# Substitutions in a nanobody against a fish chemokine

The nanobody covered an extended loop, a short adjoining helix and a neighboring strand and turn on a chemokine interleukin-8-like domain-containing protein from Otophysi. All structures and changes in binding described here were computed by a model assessing predicted interfaces, and none was measured.

Target sequence: MSTAAAALLLFTAVFWGKTEAFSDDALDCCLSTSGQLVPRHIVVSYMVQSQDTGCSLSATVFITRKGKRLCSPPPEHKAYPWVAKLIAHLEKLQEKQHNKRQ

Starting nanobody: EVQLVESGGGLVQPGGSLRLSCAASGFTLNSDVIIGWVRRAPGKGEELVAYLIGNGAFTDYADSVKGRFTISADISKNTAYLQMNSLRVEDTAVYYCAKFDFPGGLTNLHWGQGTLVTVSS

Predicted complex (target, then binder):
Amino acid sequence: MSTAAAALLLFTAVFWGKTEAFSDDALDCCLSTSGQLVPRHIVVSYMVQSQDTGCSLSATVFITRKGKRLCSPPPEHKAYPWVAKLIAHLEKLQEKQHNKRQ
Amino acid sequence: EVQLVESGGGLVQPGGSLRLSCAASGFTLNSDVIIGWVRRAPGKGEELVAYLIGNGAFTDYADSVKGRFTISADISKNTAYLQMNSLRVEDTAVYYCAKFDFPGGLTNLHWGQGTLVTVSS
Repeated sequence: MSTAAAALLLFTAVFWGKTEAFSDDALDCCLSTSGQLVPRHIVVSYMVQSQDTGCSLSATVFITRKGKRLCSPPPEHKAYPWVAKLIAHLEKLQEKQHNKRQ
Repeated sequence: EVQLVESGGGLVQPGGSLRLSCAASGFTLNSDVIIGWVRRAPGKGEELVAYLIGNGAFTDYADSVKGRFTISADISKNTAYLQMNSLRVEDTAVYYCAKFDFPGGLTNLHWGQGTLVTVSS
């Protein structure tokens, strides 16, 4: 019984586990959005999803102070200009934190 | 079940003051509640002008109203207030009291019927 055979079996099991984790990406994507306003102080960070990031819907995901994910329209959506403004606010806060560290 | 009833709107001259009230029912103003004032001006979108979190431990304002508007709450009356000072013509709008909920990660505002504020000489 060789060490190479045991390593191969463990490697295969790791791949199957990662394949199951791969399917969870669809559960992490916003499947719909709300165009209603989000108060800026409950939000600490954001990310943008699109087909380029592996999601079928373009959206902005705001992350709240309590760790909740809020699904909002993408920043380029002309009907919801508040989204881009909130993103700009968050970017400015991140820049201030970076400057303080220097 | 959630109901918000605004009052206190009216006609006022530039430089004047108004106090808006929002009587809440179906929930209690407590440490987890987010309630605020959204205005809709003619031909413009919605603007969140002020909100508070909890019993007023945290408040925030749009830049356009900072220093002129003050949001507060009276927990014993289950009522939120917007004190509007130094009013300008551009503050003319329908003002809505709104409670913020996030069911399933989707923002859902519970709205009142709104109260009209007109600033005109």

Residues are numbered sequentially along each chain, without an antibody numbering scheme. The binder's CDR3 ran along target Thr33 to Gln36 and reached Leu70 and Cys71, while CDR2 faced the helix at Arg40 and His41. Each variant was made from, and compared with, the current lead, initially the starting nanobody. Substitutions were carried forward only where stated.

## 1. Positions 34, 51 and 107

Binder isoleucine 34 was changed to arginine, tyrosine 51 to proline and threonine 107 to aspartate. On the target, Ile34 had touched Ile42, Tyr51 had engaged Pro39 to His41, and Thr107 had contacted Ser34 and Gln36. By the model, the variant was far less likely to bind. No reliable pose emerged. Charge beside a hydrophobic patch or proline within a strand could have been responsible.

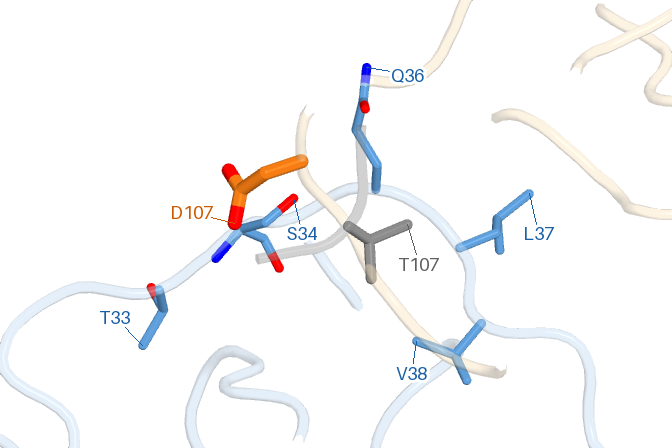
Threonine 107 to aspartate, overlaid on the earlier pose near target Ser34 and Gln36, with the old side chain gray, the new orange and target residues blue. Only one of the repeated predictions is pictured each time, with dashes for its possible hydrogen bonds; the text follows the consensus of the predictions, so the two can differ.

## 2. Positions 51, 58 and 108

This variant changed tyrosine 51 to serine, phenylalanine 58 to isoleucine and asparagine 108 to histidine. Tyr51 had rested on target Pro39 and His41 and hydrogen-bonded to the helix backbone, Phe58 had met His41, and Asn108 had grazed Gln36. The model judged binding more likely, and the variant became the current lead.

Ser51 and His108 made only marginal contact, while Ile58 stayed against target His41. Binder Ile53 now packed against target His41 and Ile42, and binder Asp60 against Arg40. Smaller side chains may have let CDR2 settle against the helix, although no substitution was isolated.

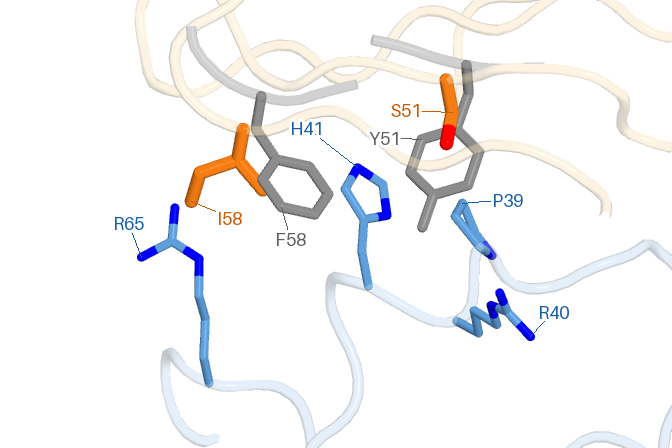
Tyrosine 51 to serine and phenylalanine 58 to isoleucine, near target Pro39, Arg40 and His41.

## 3. Position 105

The substitution of glycine 105 to glutamate altered a residue whose backbone hydrogen-bonded to that of target Cys71. Predicted binding became far less likely, with no dependable pose. Such close backbone pairing probably left little room for a side chain.

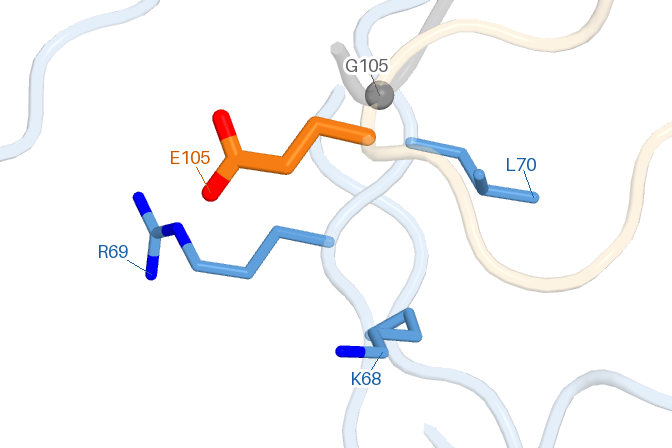
Glycine 105 to glutamate, near target Lys68, Arg69 and Leu70.

## 4. Positions 53, 102 and 107

Isoleucine 53 was changed to asparagine, phenylalanine 102 to leucine and threonine 107 to glutamine. Ile53 had covered target His41 and Ile42, Phe102 had touched Ile42, Lys68 and Leu70, and Thr107 had met Ser34 and Gln36. The model rated this variant far less likely to bind and could not place it confidently. Reduced hydrophobic cover around target Ile42 was one possible cause.

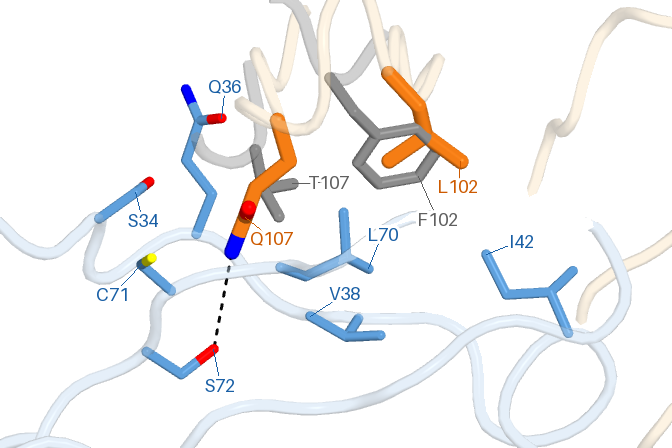
Threonine 107 to glutamine and phenylalanine 102 to leucine, near target Ser34, Gln36, Ile42 and Leu70.

## 5. Positions 51, 53 and 102

Serine 51 to glycine accompanied isoleucine 53 to tyrosine and phenylalanine 102 to tyrosine. Ser51 had skimmed target Pro39 and His41, and the other two had shared Ile42. Binding was much less likely in the model, and the pose was uncertain. Added bulk and hydroxyl groups may have suited this nonpolar patch poorly.

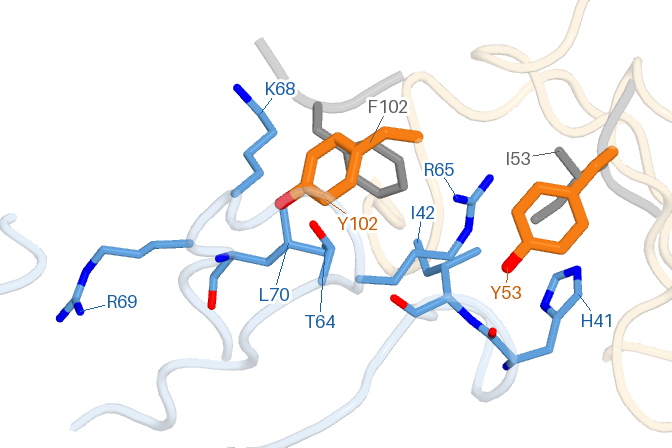
Phenylalanine 102 and isoleucine 53 to tyrosine, overlaid on the earlier pose near target His41, Ile42 and Leu70.

## 6. Positions 31, 32 and 58

The substitutions were serine 31 to proline, aspartate 32 to asparagine and isoleucine 58 to tyrosine. Ser31 had lacked a steady contact, Asp32 had formed a salt bridge with target Lys66, and Ile58 had touched His41. The modelled likelihood of binding was about the same, and the current lead stayed.

Asn32 hydrogen-bonded to target Lys66, perhaps partly replacing the salt bridge. Pro31 remained free, Tyr58 brushed target His41 and Arg65, and binder Val38 gained contact with target Leu37.

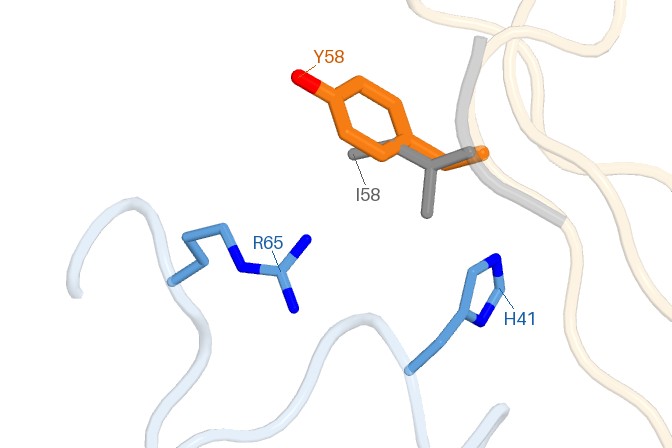
Isoleucine 58 to tyrosine, near target His41 and Arg65.

## 7. Positions 32, 51 and 106

Aspartate 32 was changed to isoleucine, serine 51 to asparagine and leucine 106 to isoleucine. Asp32 had paired with target Lys66, Ser51 had made glancing contacts, and Leu106 had lain against Thr33 and Ser34. The variant was predicted to be far less likely to bind. No reliable pose was found, but the loss of a polar partner for target Lys66 may have contributed.

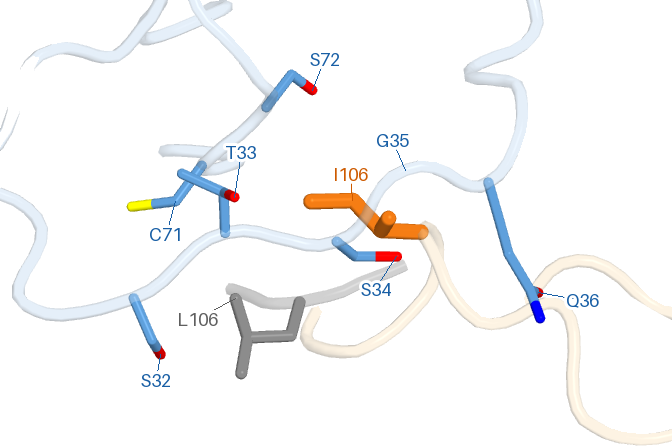
Leucine 106 to isoleucine, overlaid on the earlier pose near target Thr33 and Ser34.

## 8. Positions 31, 32 and 59

This variant combined serine 31 to tyrosine, aspartate 32 to arginine and threonine 59 to asparagine. Apart from Asp32's salt bridge, these residues had offered only a light touch from Thr59 on target His41. The computed chance of binding fell sharply, leaving no trustworthy pose. Arg32 could have repelled target Lys66.

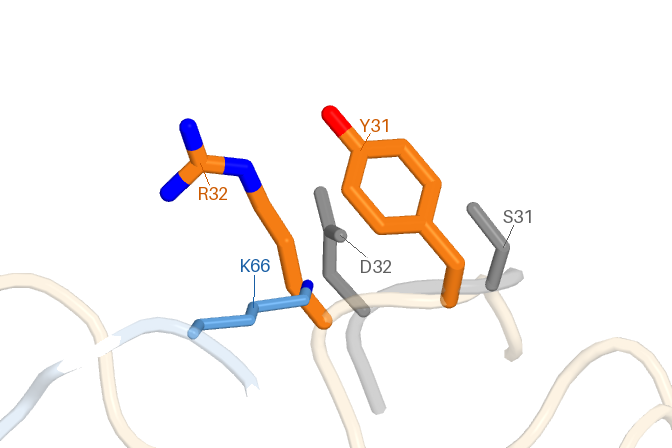
Aspartate 32 to arginine and serine 31 to tyrosine, overlaid on the earlier pose near target Lys66.

## 9. Position 102

Phenylalanine 102 to proline replaced the ring lying against target Ile42, Lys68 and Leu70. By the model, binding became far less likely. The complex had no confident arrangement. Proline probably could not span this patch and may also have distorted CDR3.

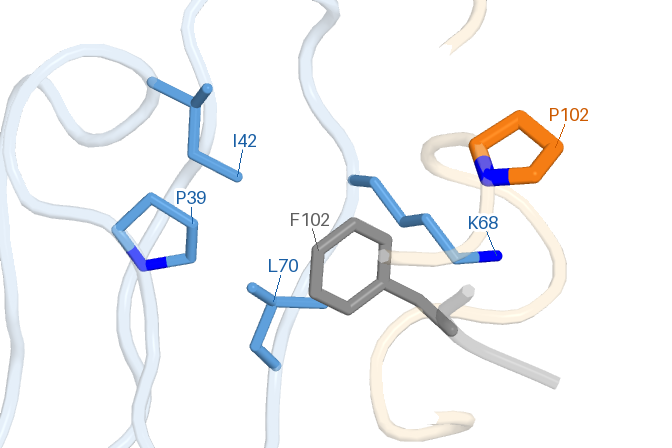
Phenylalanine 102 to proline, overlaid on the earlier pose near target Ile42, Lys68 and Leu70.

## 10. Position 100

Phenylalanine 100, which had rested on target Pro39, was changed to tryptophan. The variant was more likely to bind, by the model, and became the current lead. Trp100 kept the Pro39 contact, packed against target Leu37 and hydrogen-bonded to its backbone. The indole's larger surface and its NH donor, which phenylalanine lacks, plausibly explained the gain.

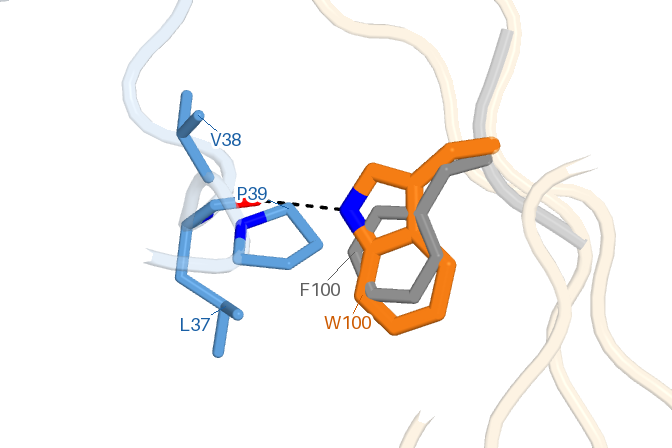
Phenylalanine 100 to tryptophan, near target Leu37, Val38 and Pro39.

## 11. Positions 32, 51 and 105

Aspartate 32 to serine came with serine 51 to alanine and glycine 105 to asparagine. Asp32 had bridged to target Lys66, Ser51 had grazed Pro39 and His41, and Gly105 had paired with Cys71. The model found binding far less likely and gave no reliable pose. As in variant 3, losing the glycine may have been enough.

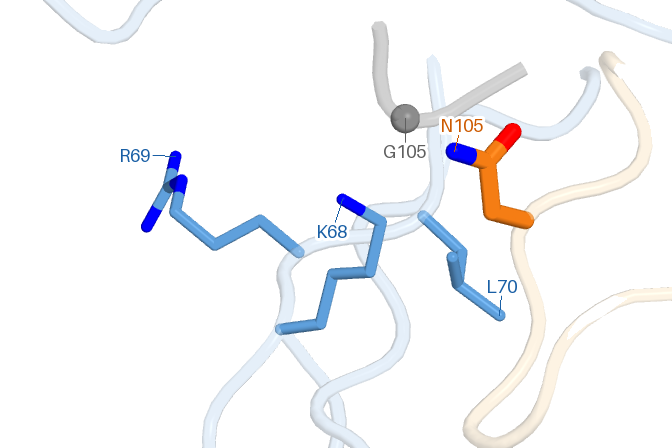
Glycine 105 to asparagine, overlaid on the earlier pose near target Lys68, Arg69 and Leu70.

## 12. Position 30

Asparagine 30, which had no stable target contact, was changed to aspartate. Predicted binding was essentially unchanged, and the substitution was not kept. Asp30 also lacked a steady partner, so its charge presumably mattered little.

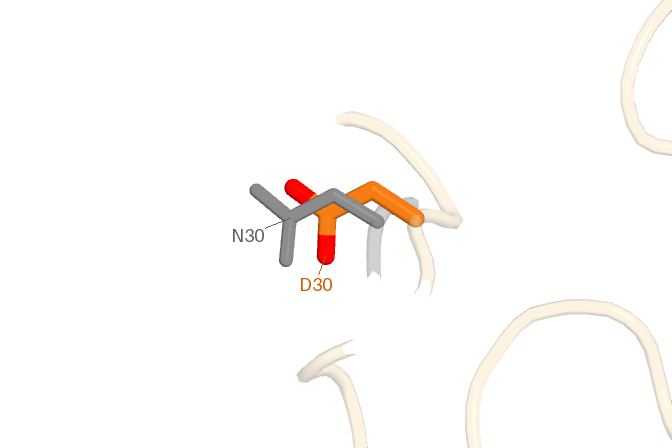
Asparagine 30 to aspartate, with no target residue close enough to draw.

## 13. Position 102

Phenylalanine 102 to methionine put a flexible chain in place of the ring touching target Ile42, Lys68 and Leu70. This left the variant much less likely to bind in the model. Met102 still reached Ile42 and Leu70 but lost Lys68. Hydrophobicity alone appeared insufficient, suggesting that the flat phenyl shape mattered.

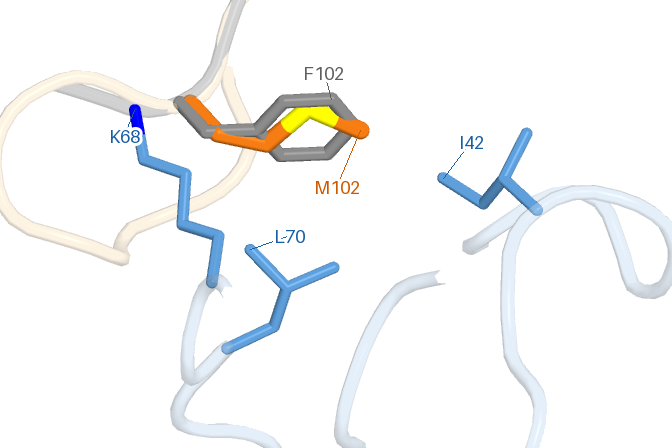
Phenylalanine 102 to methionine, near target Ile42, Lys68 and Leu70.

## 14. Positions 34, 53 and 109

Isoleucine 34 was changed to glycine, isoleucine 53 to tyrosine and leucine 109 to isoleucine. Both isoleucines had touched target Ile42, and Leu109 had held Gln36 through packing and a backbone hydrogen bond. Binding was less likely, according to the model.

Gly34 made no steady contact, Tyr53 kept target Ile42 but exchanged His41 for Lys66, and Ile109 touched Gln36 without the hydrogen bond. Thinner packing on the helix was a possible cause.

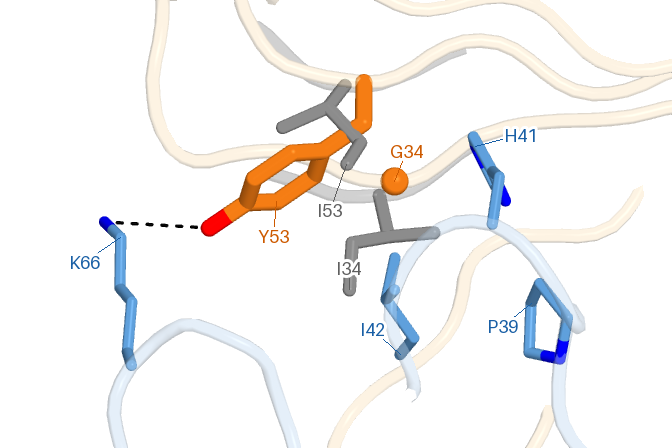
Isoleucine 53 to tyrosine and isoleucine 34 to glycine, near target His41, Ile42 and Lys66.

## 15. Position 55

Asparagine 55 to arginine altered a CDR2 residue without a steady target partner. The model rated the variant about as likely to bind as the current lead, which was retained. Arg55 found no partner either, consistent with a position outside the interface.

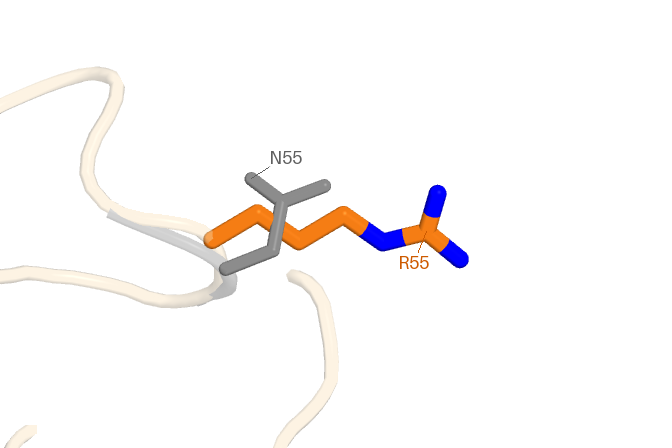
Asparagine 55 to arginine, with no target residue close enough to draw.

## 16. Position 106

Leucine 106, which had lain against target Thr33 and Ser34, was changed to tyrosine. The predicted likelihood of binding dropped steeply. Tyr106 hydrogen-bonded to target Ser32 and touched Ser32, Thr33 and Cys71, while binder Asp63 gained a salt bridge with target Arg40. Although packing against Ser34 was lost, the contacts did not readily explain so large a decline.

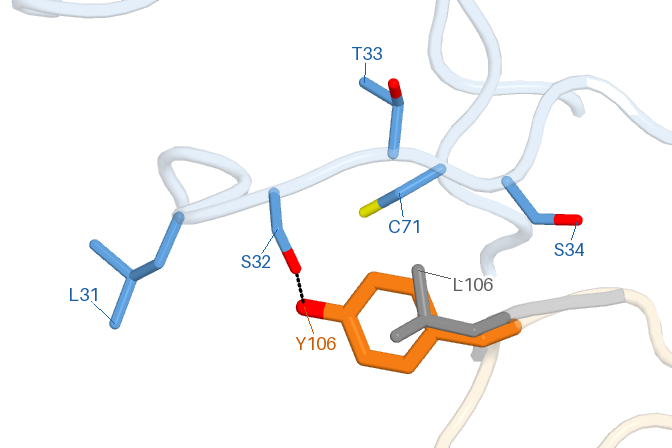
Leucine 106 to tyrosine, near target Ser32, Thr33, Ser34 and Cys71.

## 17. Position 100

Tryptophan 100 to lysine replaced the ring that had engaged target Leu37 and Pro39. The variant was far less likely to bind, by the model, and had no dependable pose. A charged, flexible chain probably could not stand in for an aromatic face on this nonpolar surface.

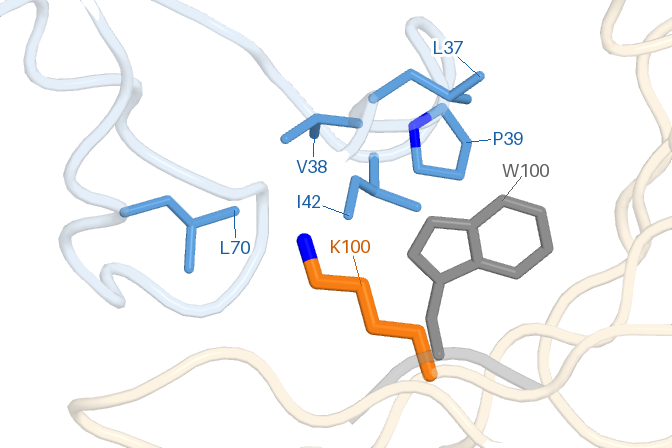
Tryptophan 100 to lysine, overlaid on the earlier pose near target Leu37 and Pro39.

## 18. Position 109

Leucine 109 to isoleucine was made alone, at the residue packed against and hydrogen-bonded to target Gln36. The model judged the variant more likely to bind, and it became the current lead. Ile109 kept both interactions, so the contacts did not explain the gain. Its branching near the backbone may have favored an extended conformation. The result suggested that variant 14 had suffered from its other substitutions.

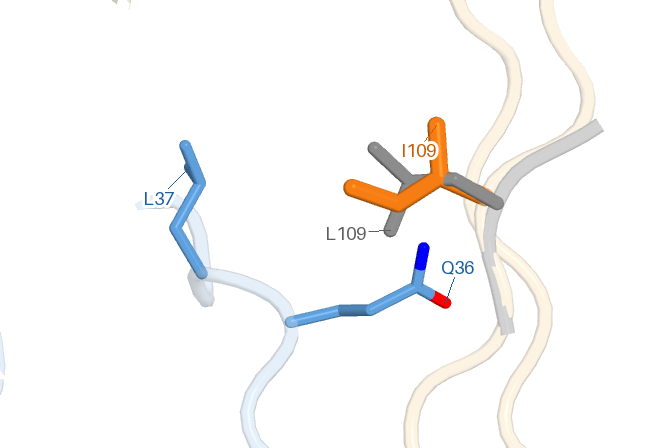
Leucine 109 to isoleucine, near target Gln36 and Leu37.

## 19. Positions 32, 59 and 107

Aspartate 32 was changed to glutamate, threonine 59 to isoleucine and threonine 107 to aspartate. Asp32 had paired with target Lys66, Thr59 had brushed His41, and Thr107 had contacted Ser34, Gln36 and Val38. Modelled binding was far less likely, with no reliable pose. Asp107, shared with variant 1, may have packed poorly against the loop, but it was never tested alone.

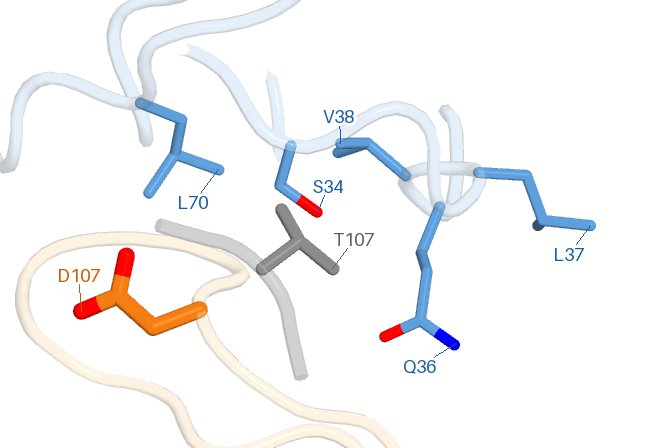
Threonine 107 to aspartate, overlaid on the earlier pose near target Ser34, Gln36 and Val38.

## Final design and target preferences

Variant 18 was the best design overall and was predicted to be far more likely to bind than the start. It carried Ser51, Ile58, Trp100, His108 and Ile109.

Final nanobody: EVQLVESGGGLVQPGGSLRLSCAASGFTLNSDVIIGWVRRAPGKGEELVASLIGNGAITDYADSVKGRFTISADISKNTAYLQMNSLRVEDTAVYYCAKWDFPGGLTHIHWGQGTLVTVSS

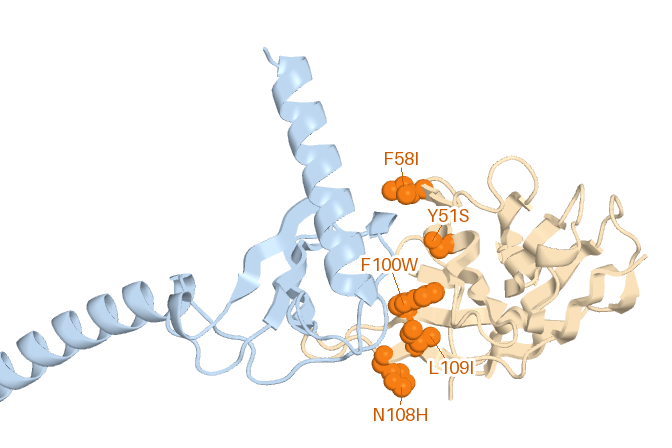
The final complex, with the target pale blue, the binder pale orange and side chains differing from the start as orange spheres.

The predictions favored a closely fitted CDR3, with tryptophan at binder position 100 against target Leu37 and Pro39, phenylalanine at 102 across Ile42, Lys68 and Leu70, and glycine at 105 for backbone pairing with Cys71. Along the target loop, they preferred leucine over tyrosine at binder position 106 and isoleucine over leucine at 109.

Combined substitutions gave weaker support for binder Thr107, for isoleucines at 34, 53 and 58 around the target helix, for serine at 51, and for aspartate or asparagine at 32 facing target Lys66. Charges at binder positions 30 and 55 made little difference. The predictions argued most clearly against lysine at 100, removing the ring at 102, and replacing the glycine at 105.